# An antibody Fv against a Fusobacterium GIY-YIG domain-containing protein

Target, the GIY-YIG domain-containing protein: MDYYVYIIRCKDNSLYTGITTDVERRYKEHKQGTGAKYTKSKGVLKIEIIFKCNGRGEASKIEYYIKKMTKDQKERELNEIKGFKTLILRDLGIIVE

Starting Fv: VH: QVQLQESGPGLVKPSETLSLTCTVSGFSLSFMQIHWVRQAPGKGLEWLGVIELKGGAEYNTPFTSRLTISVDTSKNQFSLKLSSVTAADTAVYYCARSSSSDFDHWGQGTLVTVSS VL: EIVLTQSPDFQSVTPKEKVTITCRASQSVHALLHWYQQKPDQSPKLLIKHVSQLQSGIPSRFSGSGSGTDFTLTINSLEAEDAATYYCQQASSDLLTFGQGTKLEIK

Predicted starting complex, target first:
């Protein structure tokens, strides 16, 4: 089953990571302030990236992996998405699209 | 305030279908998963399956032929149906919420006894 | 299927003692390992998520550690209210599993 891991840029320039089976619905909820407490309080600017993976287990691993990254690490990987996907493959053994 | 509450018949006859409802409030269904977990008397926790609002349901392997999990968003209700029950299906049934991989809120549970 | 094996199955303990409960996974679950407390006639309650992250409202005498396949829940200076059954749970697989539980009783 397809799962997605996404990173949202908030108006204060912070980043939020989440998982879902339906990115368009989930992003709409964040923009309307019904998504998560973090994005409700900070305001949503845009989606930075969406990773497609296989199953809830893979999505959960990727989500936690990203949440453990520092802001600087996240910013560097967001500037070079192919490298970000390669890092996920190298460290987790997961191919994302 | 987050609430989950299971309801359904306390007694079900063998070979019949067990039907339960989980009614939820205090949070958006749109980004939460609802899981069903059961506990036979004096035994441990057994994961049954999960549903996400627009994604399908996923079931633990022993239950794939007998278990159906569904949602009615207009009523804030999740349903569990377990067919062809036996005494081994006697348990307290819980619904639990997850936004990621942990169960941060649980219903109070409802005991279902399978007996003739 | 990822099997989680807890040790011990049960333990009778005296207040103020240190208690250690282990959870061993049949394969790596990375950091996707969570701990629950269940008191008699109550629903389970999340204590610790992702190995070591203590939930809000949980006393600091609870802590978690470990990685990969071997995990530990520690209660430093047990209190009478900690008499309960404790479960570990993994979410590394799409098929979620719990450990068999560890029951703590007050002596």
């Amino acid at each position: 089953m397809d799962y997605y891991v996404y990173i949202i840029r908030c108006k204060d320039n912070s980043l939020y990571t989440g998982i879902t089976t339906d990115v368009e619905r989930r992003y709409k909820e964040h923009k309307q302030g019904t998504g998560a407490k973090y994005t409700k309080s900070k305001g949503v600017l845009k989606i930075e990236i969406i990773f497609k993976c296989n199953g809830r287990g893979e999505a959960s691993k990727i989500e936690y992996y990203i949440k453990k990254m520092t802001k600087d690490q996240k910013e560097r990987e967001l500037n070079e998405i192919k490298g970000f996907k390669t890092l996920i493959l190298r460290d987790l053994g997961i191919i994302v699209e | 305030q987050v609430q989950l509450q299971e309801s359904g018949p306390g007694l079900v006859k063998p070979s019949e279908t067990l039907s339960l409802t989980c009614t939820v409030s205090g949070f958006s269904l749109s980004f939460m998963q609802i899981h069903w977990v059961r506990q036979a008397p004096g035994k441990g926790l057994e994961w049954l399956g999960v549903i996400e609002l627009k994604g399908g349901a996923e079931y633990n392997t022993p239950f794939t032929s007998r278990l159906t999990i569904s949602v009615d968003t207009s009523k804030n209700q999740f349903s569990l149906k377990l067919s062809s029950v036996t005494a081994a299906d006697t348990a307290v049934y819980y619904c639990a919420r997850s936004s990621s991989s942990d169960f941060d809120h649980w219903g109070q549970g409802t005991l279902v006894t399978v007996s003739s | 299927e990822i099997v989680l094996t807890q040790s011990p199955d049960f333990q009778s303990v005296t207040p103020k003692e240190k208690v250690t409960i282990t959870c061993r996974a049949s394969q790596s679950v990375h950091a996707l390992l969570h701990w629950y407390q269940q008191k008699p006639d109550q629903s389970p309650k999340l204590l610790i998520k992702h190995v070591s992250q203590l939930q809000s409202g949980i006393p600091s005498r609870f802590s978690g550690s470990g990685s990969g396949t071997d995990f530990t829940l520690t209660i430093n200076s047990l209190e009478a209210e900690d008499a309960a059954t404790y479960y570990c749970q993994q979410a590394s697989s799409d098929l979620l599993t719990f450990g068999q539980g560890t029951k703590l009783e007050i002596k």

The site spanned target helices bearing Arg25 and Arg56 to Tyr64, along with nearby strands and loops. In the starting design, VH Glu52 and Glu58 formed salt bridges with target Arg25 and Arg56, respectively, and VH Ser100 hydrogen-bonded to target Glu63. CDR-L1 and CDR-L2 lay against target Ser60, Lys61 and Tyr64, while VL Asp94 hydrogen-bonded to the backbone of target Arg56 and Gly57.

All structures and binding effects came from computer modelling rather than measurement. Residues are numbered sequentially along each chain, not by an antibody scheme. Each design was compared with its parent, the best design up to that point.

## The VH loops and the helix bearing Ser60

VH K54G+S98E was predicted to boost binding and became the parent. In CDR-H2, Lys54 had only grazed target Asp22 and Arg25, and glycine kept a faint contact with Arg25. In CDR-H3, Ser98 had lacked a stable partner, whereas glutamate formed a salt bridge with target Arg56. VH Gln33 and Val50 also engaged that arginine, although VH Ser30 and VL Asp94 each lost a hydrogen bond. The new charge pair and the removal of a lysine near an arginine were both plausible benefits, but neither was tested alone.

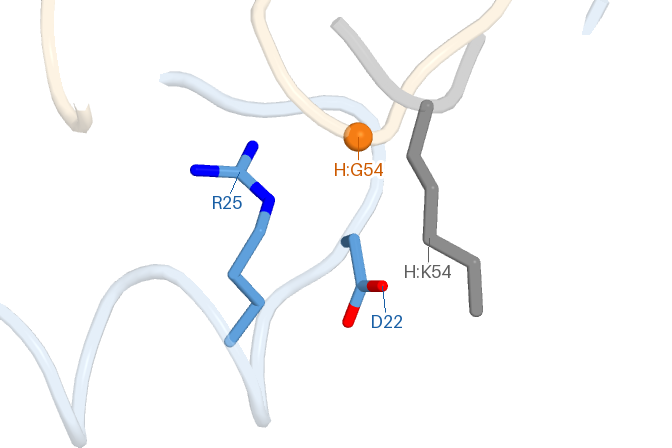
VH K54G near target Asp22 and Arg25, with the old side chain in gray, the new in orange and target residues in blue. In every panel, a dashed line is a polar contact in that particular model; the text goes by what most predictions agree on, which may be fewer bonds.

With VH S101I, computed binding went down sharply. The CDR-H3 serine had made only glancing contact with target Ser60, and the mutant could not be placed reliably on the target. A branched, nonpolar side chain may have been too bulky here.

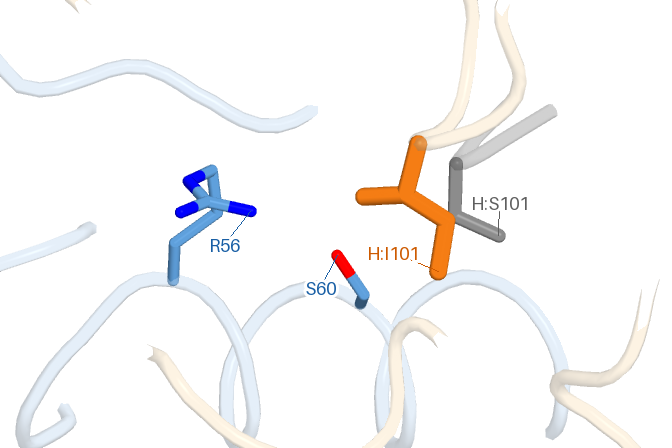
VH S101I with target Arg56 and Ser60.

The VH G54Y design was predicted to bind more weakly. Tyrosine rested against target Arg25, which glycine had scarcely reached, but VH Glu52 stopped packing against that arginine. The added ring seemingly offered no advantage over glycine's small size or backbone freedom.

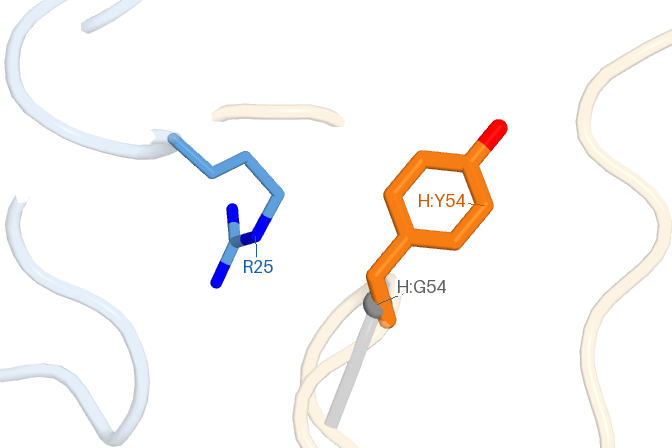
VH G54Y beside target Arg25.

VL H50W was predicted to diminish binding greatly. The CDR-L2 histidine had lain against target Tyr64, and tryptophan gave no dependable model of the complex. Although both side chains can pair with an aromatic ring, the larger indole perhaps did not fit.

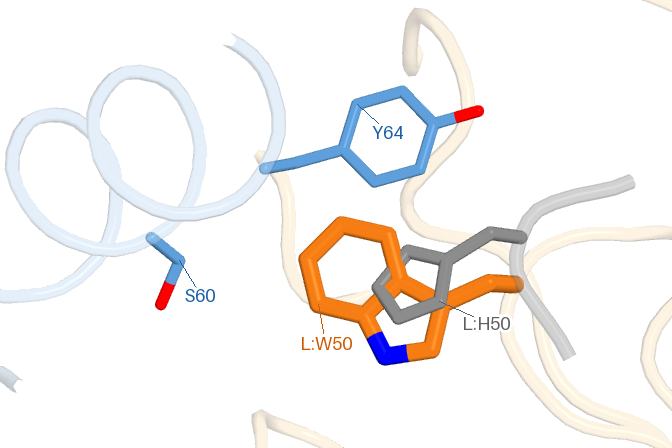
VL H50W with target Ser60 and Tyr64.

## CDR-H2 between target Arg25 and Arg56

For VH V50Y+E58R, computed binding fell steeply, and the binding mode became uncertain. In the parent, VH Val50 packed against target Arg56, while VH Glu58 formed a salt bridge with it, touched target Met1 and hydrogen-bonded to target Tyr3. Charge repulsion from the new arginine, crowding by the tyrosine, or both could have been responsible.

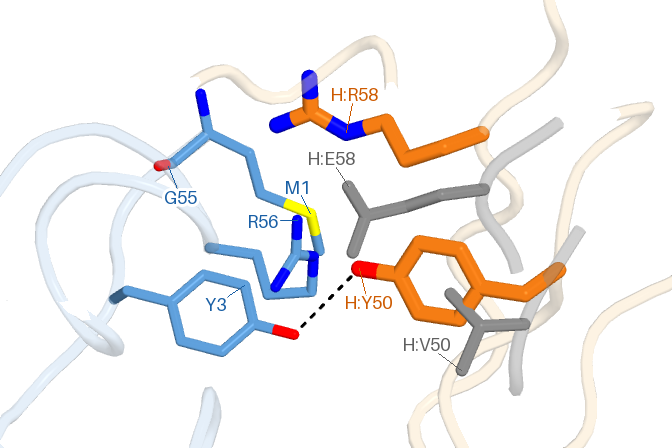
VH V50Y+E58R among target Met1, Tyr3, Gly55 and Arg56.

The VH G54E design was predicted to bind far more weakly. An acid might have seemed a natural partner for target Arg25, which glycine only brushed, yet no reliable complex emerged. Together with the tyrosine result, this suggested that space or loop conformation mattered more than charge at this position.

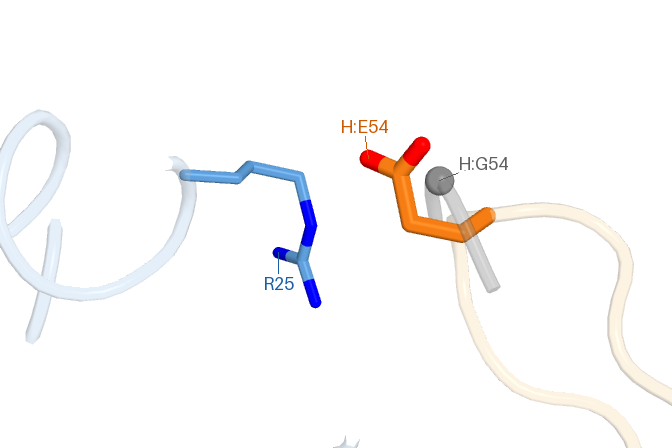
VH G54E beside target Arg25.

Combining VH V50I + VL A31R sent computed binding down markedly. Isoleucine, though larger than valine, made less contact with target Arg56. The hydrogen bonds from VH Gln33 to that arginine and from VH Glu58 to target Tyr3 also disappeared. In CDR-L1, arginine packed against target Tyr64 as alanine had. The lost contacts pointed to a disturbed VH interface, but either mutation could have contributed.

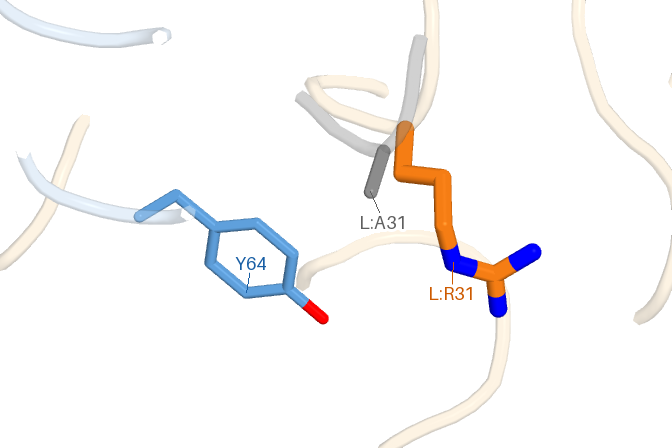
VL A31R beside target Tyr64.

VH E52Y was predicted to diminish binding severely. The glutamate had hydrogen-bonded to target Thr20 and Thr21, including the latter's backbone, and formed a salt bridge with target Arg25. The mutant's placement was unresolved, but a bulky, neutral ring was unlikely to reproduce a network built around a carboxylate.

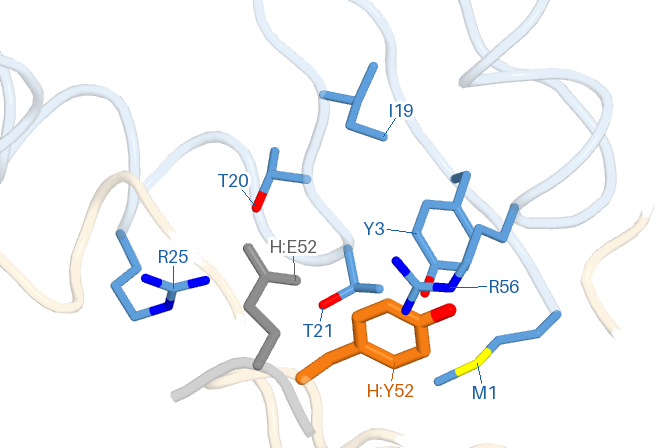
VH E52Y laid onto the parent's pose, with target residues including Thr20, Thr21 and Arg25.

## The VL loops and CDR-H1

Computed binding dropped substantially with VL S93E. This CDR-L3 serine had only skimmed target Gly57, and the mutant yielded no trustworthy structure. So slight a contact did not explain the size of the loss.

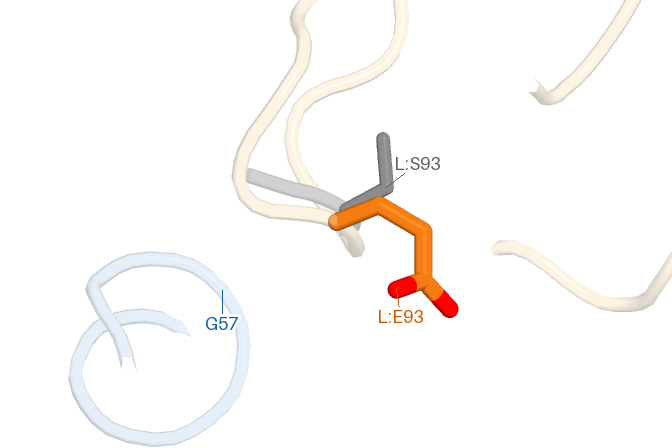
VL S93E near target Gly57.

The design carrying VH F31D + VL H30D was predicted to bind more weakly. VL Asp30 kept histidine's packing against target Lys61 and added a salt bridge, and VL Ser92 gained a hydrogen bond to the same lysine. In CDR-H1, Asp31 still touched target Ala36, while elsewhere VH Glu52 lost its packing against target Arg25. The cost of stripping water from new carboxylates may have outweighed the added polar contacts, though the two mutations were not separated.

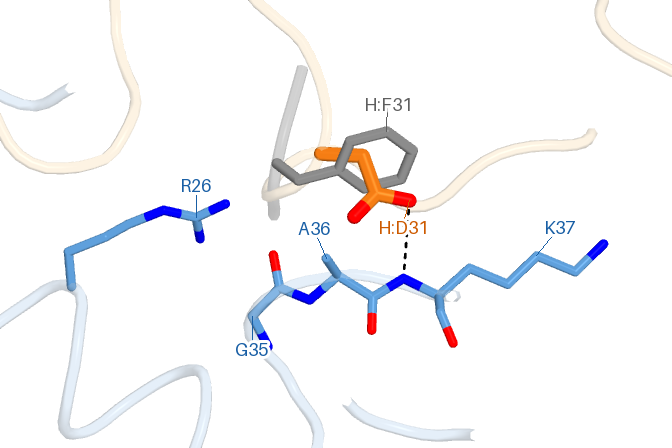
VH F31D near target Arg26, Gly35, Ala36 and Lys37, with the parent laid onto the new pose.

VL H50T+D94W was predicted to diminish binding greatly, and no clear bound arrangement was found. The pair removed both the histidine ring against target Tyr64 and the carboxylate that held the backbone of target Arg56 and Gly57. Either loss could have mattered, as could the bulk of tryptophan.

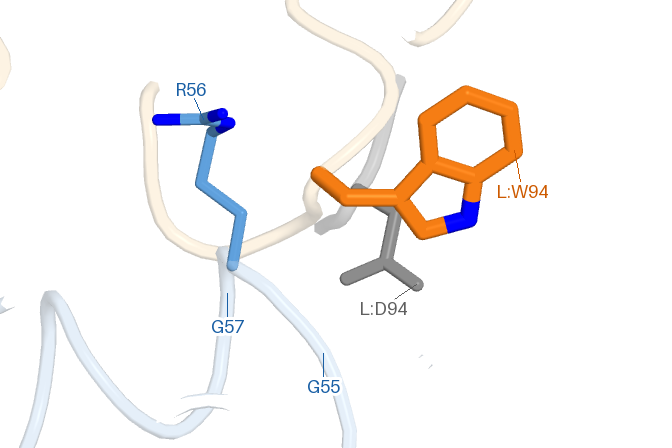
VL D94W laid onto the parent's pose beside target Gly55, Arg56 and Gly57.

With VL L96W, computed binding went far down. The CDR-L3 leucine had been at the edge of contact with target Arg56, and the mutant could not be positioned with confidence. Tryptophan may have crowded the VH residues gathered around that arginine.

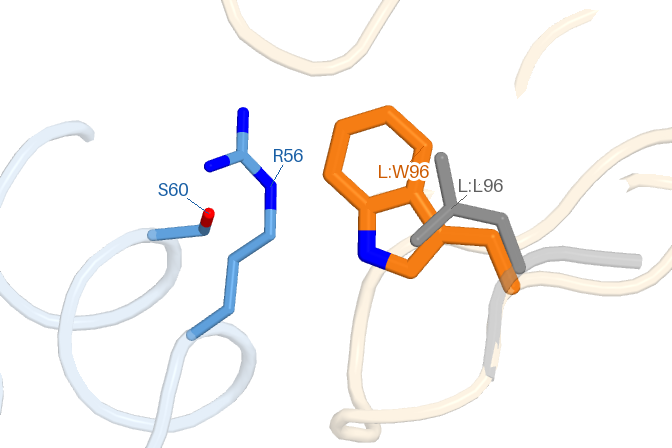
VL L96W with target Arg56 and Ser60.

VH F31Q left predicted binding essentially unchanged, and the parent was retained. Glutamine touched target Gly35 as well as Ala36, phenylalanine's partner. Target Arg56 lost its contacts with VH Gln33, Val50 and Glu98 but regained a hydrogen bond to the backbone of VL Asp94. The ring thus appeared dispensable, and even the loss of a modelled salt bridge did not necessarily bring a net penalty.

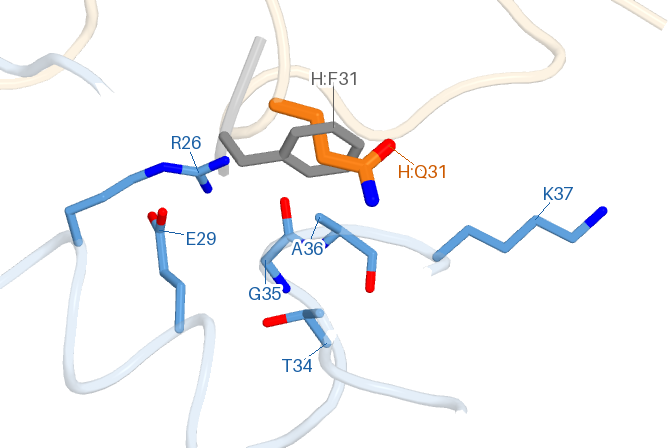
VH F31Q with target Arg26, Glu29 and Thr34 through Lys37.

The VL A91Y design was predicted to bind much more weakly. The CDR-L3 alanine had lightly touched target Gly57 and Ser60, and tyrosine gave no convincing complex. As at VL position 96, sparse contact apparently did not mean that there was room for a ring.

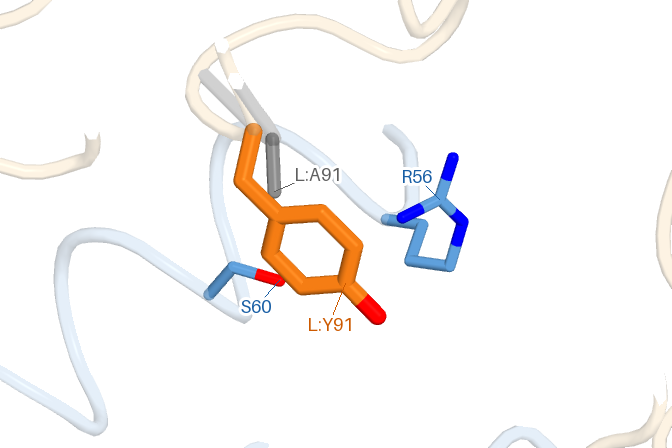
VL A91Y with target Arg56 and Ser60.

## Around the target's strands and Arg56

VH L53V raised computed binding and was carried forward. Both leucine and valine hydrogen-bonded to target Arg25 through the backbone, and neighbouring VH Glu52 lost its packing against that residue, so the contacts did not explain the gain. The shorter, beta-branched side chain may have suited the shape of CDR-H2.

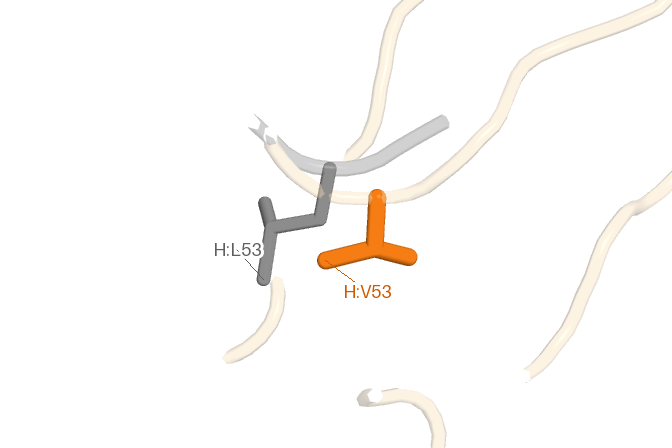
VH L53V, with no target residue close enough to be drawn.

The VH Q33F design was predicted to bind more tightly and became the parent. In CDR-H1, glutamine's hydrogen bond to target Arg56 gave way to phenylalanine packing against Tyr3 and Ile19 on the target's strands. VH Glu52 gained a salt bridge with target Arg26, while VH Glu58 exchanged its salt bridge with target Arg56 for packing. Covering an aromatic and an aliphatic side chain with a nonpolar ring was a likely source of the benefit.

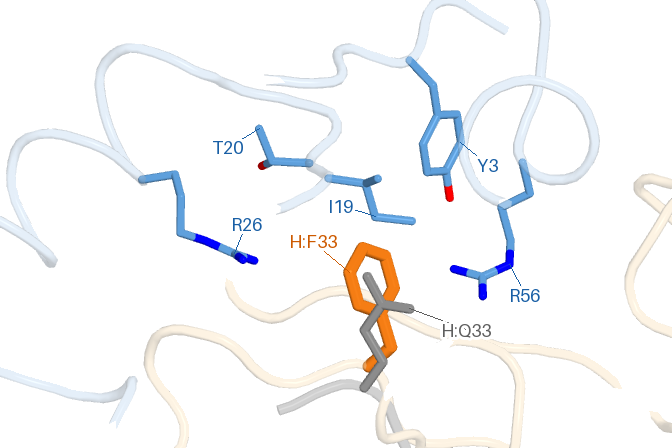
VH Q33F among target Tyr3, Ile19, Thr20, Arg26 and Arg56.

VL D94L was predicted to diminish binding sharply. Aspartate had packed against target Gly55 and hydrogen-bonded to the backbone of Arg56 and Gly57, whereas leucine hardly engaged any of the three. Backbone NH groups at the start of a helix are good partners for a carboxylate, and leucine, despite a similar shape, cannot accept their hydrogen bonds. The same deficit could have affected the earlier tryptophan.

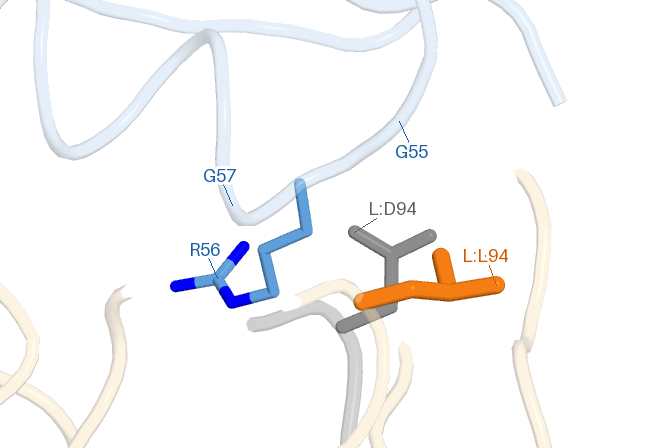
VL D94L beside target Gly55, Arg56 and Gly57.

With VH E52D, computed binding went down. Aspartate kept the hydrogen bonds to target Thr21 and the salt bridge with Arg25, but lost the links to Thr20 and Arg26. The backbone hydrogen bond from VH Val53 to target Arg25 also disappeared. With the charge preserved, the shorter reach was the likely cause.

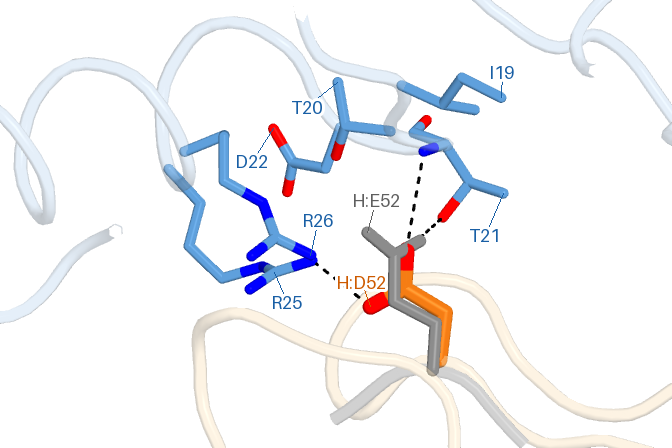
VH E52D with target Ile19 through Asp22, Arg25 and Arg26.

## The interface as a whole

The best design carried VH Q33F+L53V+K54G+S98E with an unchanged VL, and it was predicted to bind far more tightly than the starting Fv.

Its sequences: VH: QVQLQESGPGLVKPSETLSLTCTVSGFSLSFMFIHWVRQAPGKGLEWLGVIEVGGGAEYNTPFTSRLTISVDTSKNQFSLKLSSVTAADTAVYYCARESSSDFDHWGQGTLVTVSS VL: EIVLTQSPDFQSVTPKEKVTITCRASQSVHALLHWYQQKPDQSPKLLIKHVSQLQSGIPSRFSGSGSGTDFTLTINSLEAEDAATYYCQQASSDLLTFGQGTKLEIK

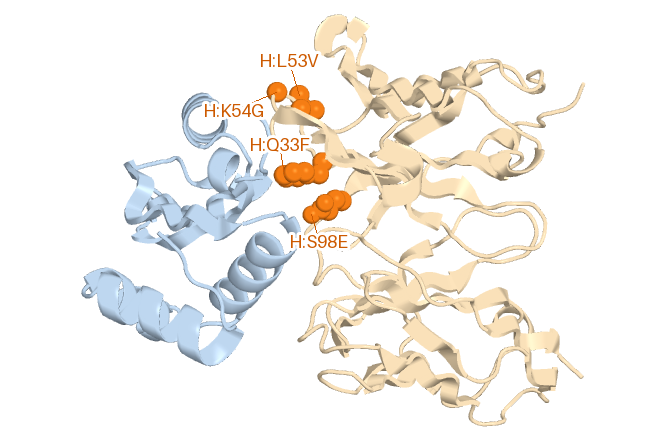
The final complex, with the target in pale blue, the binder in pale orange and side chains that differ from the start as orange spheres.

In VH, the predictions favored a nonpolar ring at position 33 against target Tyr3 and Ile19, and a glutamate at 52, long enough to reach target Thr20, Thr21, Arg25 and Arg26. They also favored keeping Val50, Glu58 and Glu98 around target Arg56, although none of these was mutated alone. Valine at VH 53 and glycine at 54 were preferred, while position 31 accepted phenylalanine or glutamine.

In VL, the predictions favored an aspartate at 94 for the backbone of target Arg56 and Gly57, and a modestly sized histidine at 50 against target Tyr64. They argued against replacing the interface acids with nonpolar or aromatic side chains, adding an acid merely because a basic target residue lay nearby, or enlarging the lightly contacting residues at VH 54 and 101 and VL 91, 93 and 96.